Antibody Fv variants against a bacterial PIN domain-containing protein

Target sequence: MRLLLDTHVLLWVRIDSPQLPVAFREAIADPDNIKLVSSITLAEVAVKRAVGKLRAPDDFAAGLESIGLDHLAFDHRHARTLDRLPLLHRDPFDRMLVAQAISEDVPFLTVDQHCLAYDVRTL

Starting Fv: VH: EVQLVQSGAEVKKPGSSVKVSCKASGGTSNIYAISWVRQAPGQGLEWMGGIIATYGTTNYAQKFQGRVTITADESTSTAYMELSSLRSEDTAVYYCARRAFNRKYSHGYFDSWGQGTLVTVSS VL: NFMLTQPHSVSESPGKTVTISCTRSSGNIESRNVYWYQQRPGSAPTTVIYRTNILPSGVPDRFSGSIDSSSNSASLTISGLKTEDEADYYCQSTDGVNQVKVFGGGTKLTVL

Predicted structure:
Amino acid sequence: MRLLLDTHVLLWVRIDSPQLPVAFREAIADPDNIKLVSSITLAEVAVKRAVGKLRAPDDFAAGLESIGLDHLAFDHRHARTLDRLPLLHRDPFDRMLVAQAISEDVPFLTVDQHCLAYDVRTL
Amino acid sequence: EVQLVQSGAEVKKPGSSVKVSCKASGGTSNIYAISWVRQAPGQGLEWMGGIIATYGTTNYAQKFQGRVTITADESTSTAYMELSSLRSEDTAVYYCARRAFNRKYSHGYFDSWGQGTLVTVSS
Amino acid sequence: NFMLTQPHSVSESPGKTVTISCTRSSGNIESRNVYWYQQRPGSAPTTVIYRTNILPSGVPDRFSGSIDSSSNSASLTISGLKTEDEADYYCQSTDGVNQVKVFGGGTKLTVL
């Protein structure tokens, strides 16, 4: 199955953090699953690093394919879903990721209560 | 354990408005997210809308858009639903339901329901 | 813009197993979370299943939820049926995009 990782889940995967929930770790480790990283996540990290709000390695985006992660671009269909998505949470990056998960019909791997204010599939 | 206590039954004339209250108490008495669900006599459950109390953001079913107003007052742990332009078809029991919030299991299910408020619309 | 269709009633004897279906009219049922609610006569509903197959704390493990993608349906299964399980049962899902919640028509479970 295809899975969309939120920004913190991706960071936890990159550093092998114990904060990563067991169910998420097992799903990400499963070779039959396609693990998606959004271009929105990469933009979020870049923006937040530039203003000092997030610490991530300079090579954060590099080598994602080599660790079994695939890219998901934000496209027009995702934007149309975002336009209809009610304002239950105000973070624009999170809302764009939620819209992608809904449009792509994939579980969104997040522990963020604000993302989960939306009725979105997760593990 | 959180308890939701609703205001008492009301009898209204067609064309008037009703405002039902829903007060949270016990356990963690914070209202996080409240939905309103109604049930006409001998009928099923119907979702009307909800509010994220922290943001004051609302989402309404299209059928009720323009007639329903949902609000929350965090200082009193109370949510309100106001339905205007009442018709006989609006005769129902109106329930409030709190959406679960748990940092470990923030999964967005209704963990507490009010006792219901009967609203009768008759001439 | 979809409907959830449930049987109007089901009945079964104490100790037996009953399954209540919930069929989605459009869109794939596996694409959205499914919830199940129990409502005893004169009482407010309570949640017995969330996220398709997960039990809230305090719900007996004889309750279970499942999906059948081929029939575009969810199911609530109650094993070891007890007289206290006699109630109305509602499924609920979402349209996803607009975050609108839709309930099924409800199923009356009679325990004979």

All structures and binding outcomes here are predicted by computation, and none is measured. Numbering is sequential along each chain. Binder residues are marked VH or VL, and unmarked residues belong to the target.

The site centres on two stretches of helix and loop, T81 to R90 and Q113 to L123, along with I102 and D105. In the starting design, CDR-H2 lies along P86 to H89, and CDR-H3 meets the helix bearing Q113, L116 and A117. The VL loops gather around D119, with CDR-L3 also reaching T81 and R84. Each round edits the best design so far, the incumbent.

Round 1. VL E30W replaces a CDR-L1 glutamate whose backbone hydrogen-bonds to R121. Introduced into this binder, the edit is a large predicted setback for binding. The variant cannot be placed reliably on the target. Tryptophan could make the same backbone bond, so the cause may be its bulk or the loss of negative charge near R121.

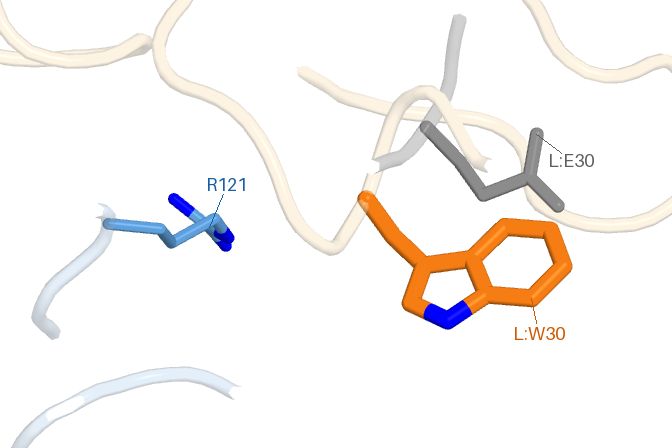
VL E30W beside target R121, with the old side chain gray, the new one orange and the target residue blue. Here and below, any dashes link polar atoms that lie close in one sampled model; the text follows the consensus of the predictions, so the two can differ.

Round 2. VL G96F puts a ring on a CDR-L3 glycine that only grazes I102. The change badly hurts modelled binding, and no dependable pose emerges. The loop may lack room for phenylalanine, or may need a backbone shape that glycine adopts more easily.

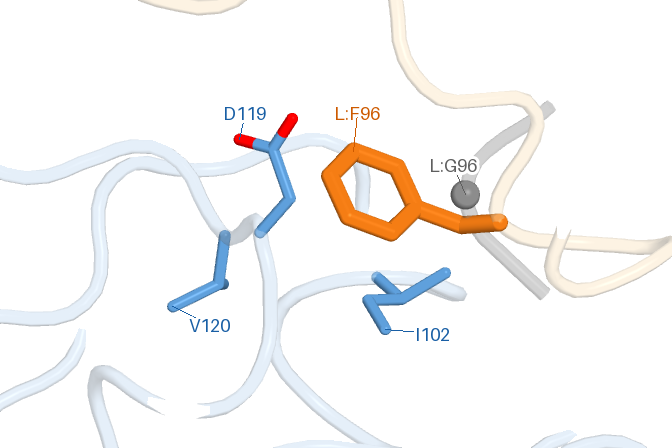
VL G96F, laid onto the earlier design's pose, with target I102, D119 and V120.

Round 3. VH T57S trims a CDR-H2 threonine that rests against L87 and hydrogen-bonds to its backbone. For this variant, we'd expect binding to be far weaker than the incumbent's. Its position on the target is uncertain. Serine keeps the hydroxyl, which suggests that threonine's methyl matters, either for covering L87 or for orienting the bond.

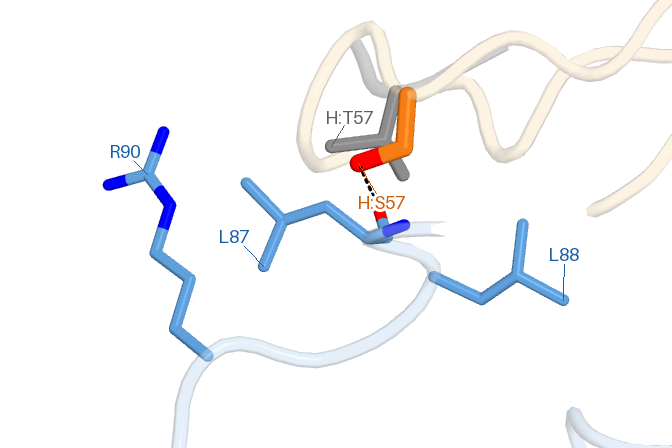
VH T57S with target L87, L88 and R90.

Round 4. VL N98D alters a CDR-L3 asparagine in faint contact with R84 and P86. The change increases the binder's predicted affinity, and the variant becomes the incumbent. The aspartate forms a salt bridge with R84. The two side chains are nearly the same size, so complementary charge is the likely benefit.

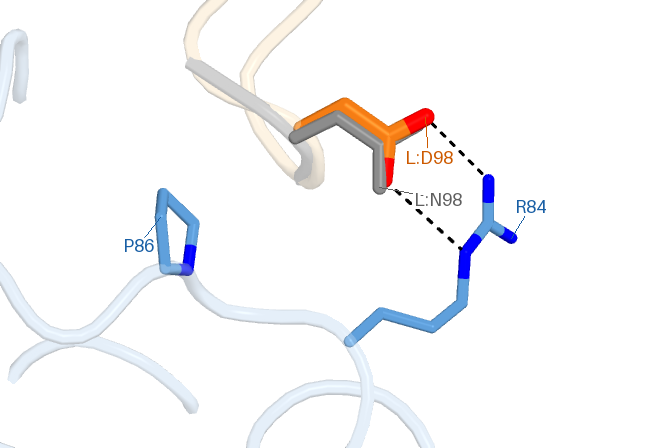
VL N98D with target R84 and P86.

Round 5. VL K101R exchanges one basic residue for another at a CDR-L3 position that brushes D119. The edit is a setback for computed binding, so the incumbent stays. Arginine engages D119 no more closely than lysine does, while VH Y55 gains a backbone hydrogen bond to R90. These contacts do not explain the decline.

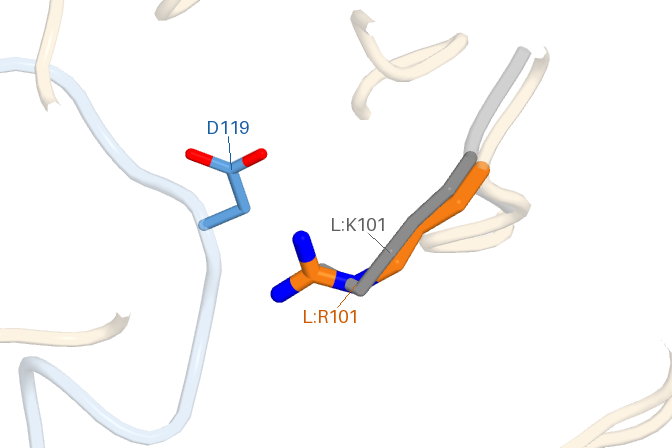
VL K101R with target D119.

Round 6. VL Q92F replaces a CDR-L3 glutamine that has only marginal contact with D119. The change is predicted to hurt binding severely, and it leaves no trustworthy model of the complex. A rigid, nonpolar ring may crowd the base of the loop or disturb the polar groups around D119.

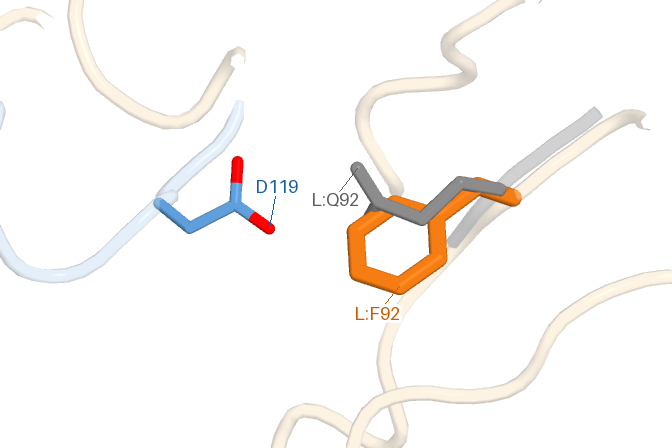
VL Q92F with target D119.

Round 7. VL E30Y returns to the glutamate whose backbone bonds to R121. We'd expect this variant to bind much more weakly than the incumbent. As with tryptophan, the pose is unresolved. Both aromatics add bulk and remove an acid near R121, and these two variants cannot separate those effects.

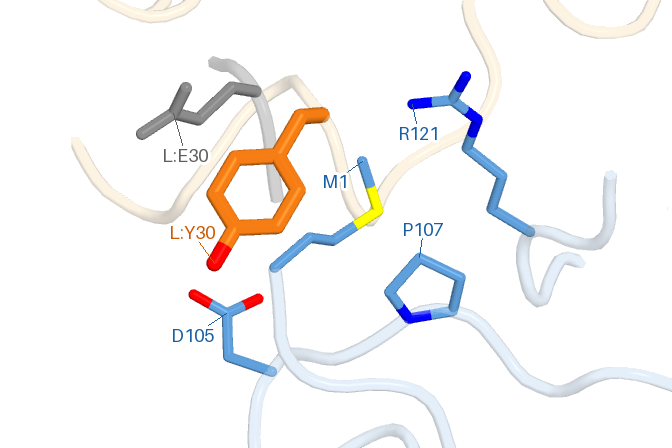
VL E30Y with target M1, D105, P107 and R121.

Round 8. VH N59G removes a CDR-H2 side chain that lies against P86. The change sharply decreases predicted affinity, with no reliable docking of the Fv. Glycine presumably gives up the proline contact and may also loosen the backbone nearby.

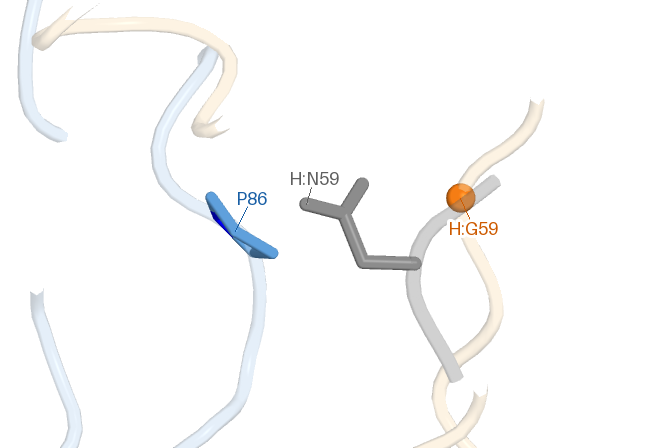
VH N59G with target P86.

Round 9. VL S31A takes the hydroxyl off a CDR-L1 serine that hydrogen-bonds to D105 in the starting design but only skims D105 and R121 in the incumbent. The edit is an improvement for modelled binding and is carried forward alongside VL N98D. Alanine sits against D105. A hydroxyl without a steady partner is costly to shield from water, so a plain methyl may fit better.

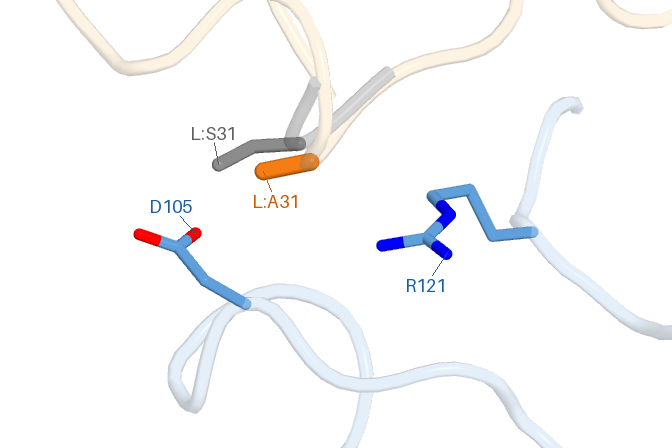
VL S31A with target D105 and R121.

Round 10. VL D98G removes the aspartate paired with R84. The change greatly hurts predicted binding, and the aspartate stays. Glycine has only slight contact with R84 and P86, much as asparagine does. Both uncharged residues trail aspartate, which points to the salt bridge, although glycine may also make the loop too flexible.

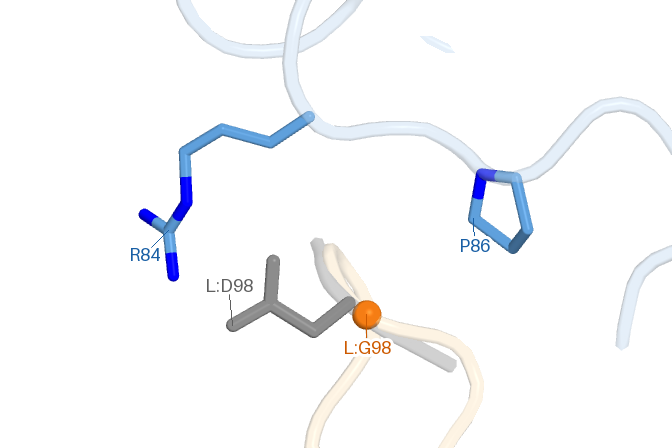
VL D98G with target R84 and P86.

Round 11. VH G108Y adds a large side chain at a CDR-H3 glycine with no consistent target contact. For this variant, we'd expect stronger binding than the incumbent's, and it takes over. Tyrosine hydrogen-bonds to Q113 and lies across Q113, L116 and A117, while VL N33 loses its packing against R121. The ring probably helps by covering the helix's nonpolar face while also supplying a polar partner for the glutamine.

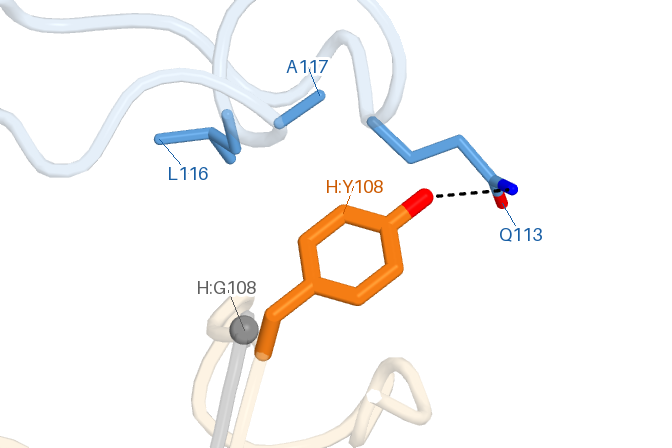
VH G108Y with target Q113, L116 and A117.

Round 12. VH S106L enlarges a CDR-H3 serine that now lightly touches L116 and T122. The change leaves computed affinity about the same and is not kept. Leucine reaches V111, and VH Y108 gains a hydrogen bond to the Q113 backbone. Why the added contacts bring no clear benefit is not apparent.

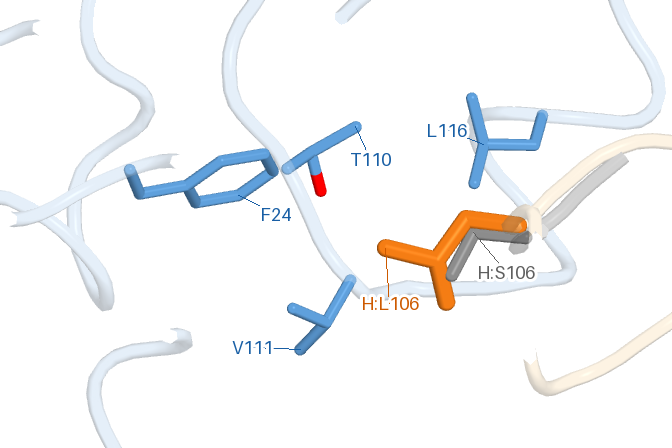
VH S106L with target F24, T110, V111 and L116.

Round 13. VL V97T swaps a methyl for a hydroxyl on the CDR-L3 valine nestled against T81 and R84. The edit is a major setback for predicted binding, and the bound arrangement becomes uncertain. Because the shape hardly changes, the position seems to need a nonpolar surface.

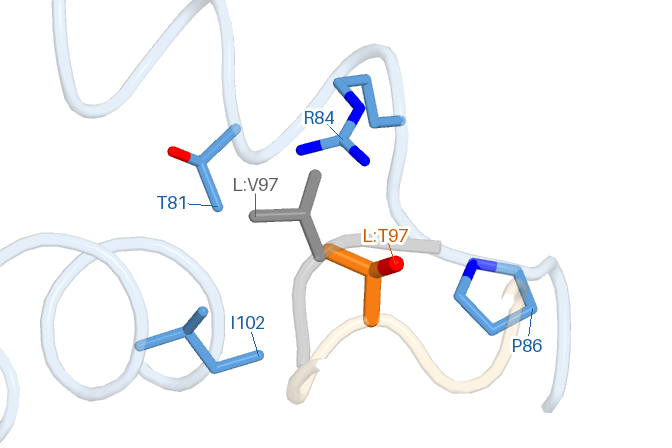
VL V97T with target T81, R84, P86 and I102.

Round 14. VL Y35F removes the hydroxyl from a CDR-L1 tyrosine that both hydrogen-bonds to D119 and presses against it. The change hurts modelled binding greatly, and the incumbent stands. Phenylalanine retains only a glancing contact with D119. The lost hydrogen bond is the likely cause, since an enclosed carboxylate needs donors in place of water.

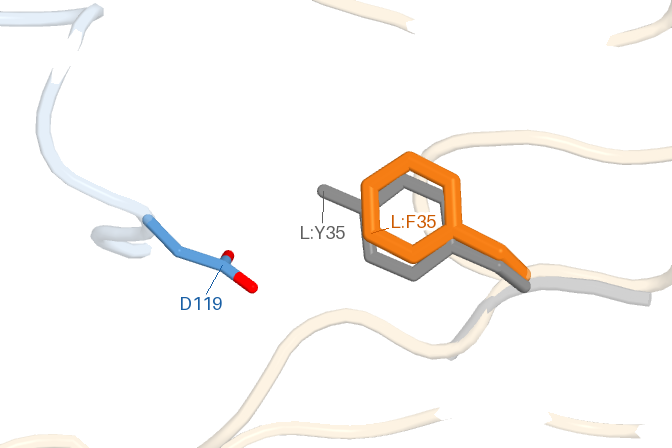
VL Y35F with target D119.

The best design in the series is the round 11 incumbent, VL N98D/VL S31A/VH G108Y. It is predicted to bind far better than the start, and its interface is modelled with confidence.

Final Fv: VH: EVQLVQSGAEVKKPGSSVKVSCKASGGTSNIYAISWVRQAPGQGLEWMGGIIATYGTTNYAQKFQGRVTITADESTSTAYMELSSLRSEDTAVYYCARRAFNRKYSHYYFDSWGQGTLVTVSS VL: NFMLTQPHSVSESPGKTVTISCTRSSGNIEARNVYWYQQRPGSAPTTVIYRTNILPSGVPDRFSGSIDSSSNSASLTISGLKTEDEADYYCQSTDGVDQVKVFGGGTKLTVL

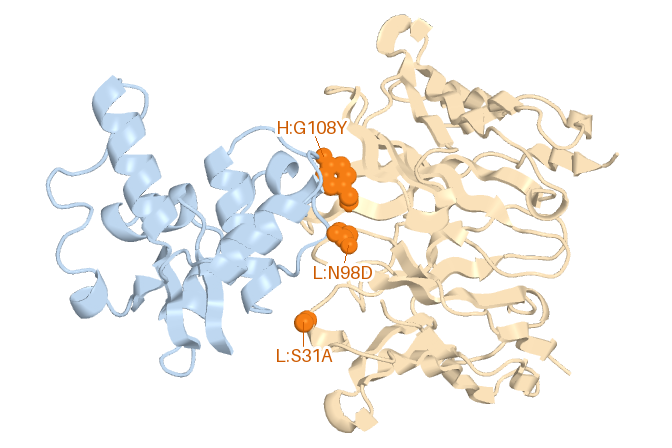
The whole final complex, with the target pale blue, the binder pale orange and the side chains that differ from the start as orange spheres.

The predictions favor a binder that surrounds D119 with polar partners. VL N33 and VL Y35 hydrogen-bond to it, VL Q99 bonds to its backbone, and VL T94 packs alongside. Around this core they favor an acid at VL 98 facing R84, a nonpolar valine at VL 97, and alanine at VL 31 beside D105, which also pairs with VL R32 in the final model. In VH, they favor threonine at 57 and asparagine at 59 against the P86 and L87 loop, and tyrosine at 108 against the Q113 helix.

The edits to avoid, by these predictions, are aromatics at VL 30, phenylalanine at VL 92 or VL 96, arginine at VL 101, and glycine at VH 59 or VL 98. Conservative swaps also deserve caution where a contact is already established: losing a single methyl or hydroxyl at VH T57, VL V97 or VL Y35 carries a large predicted cost.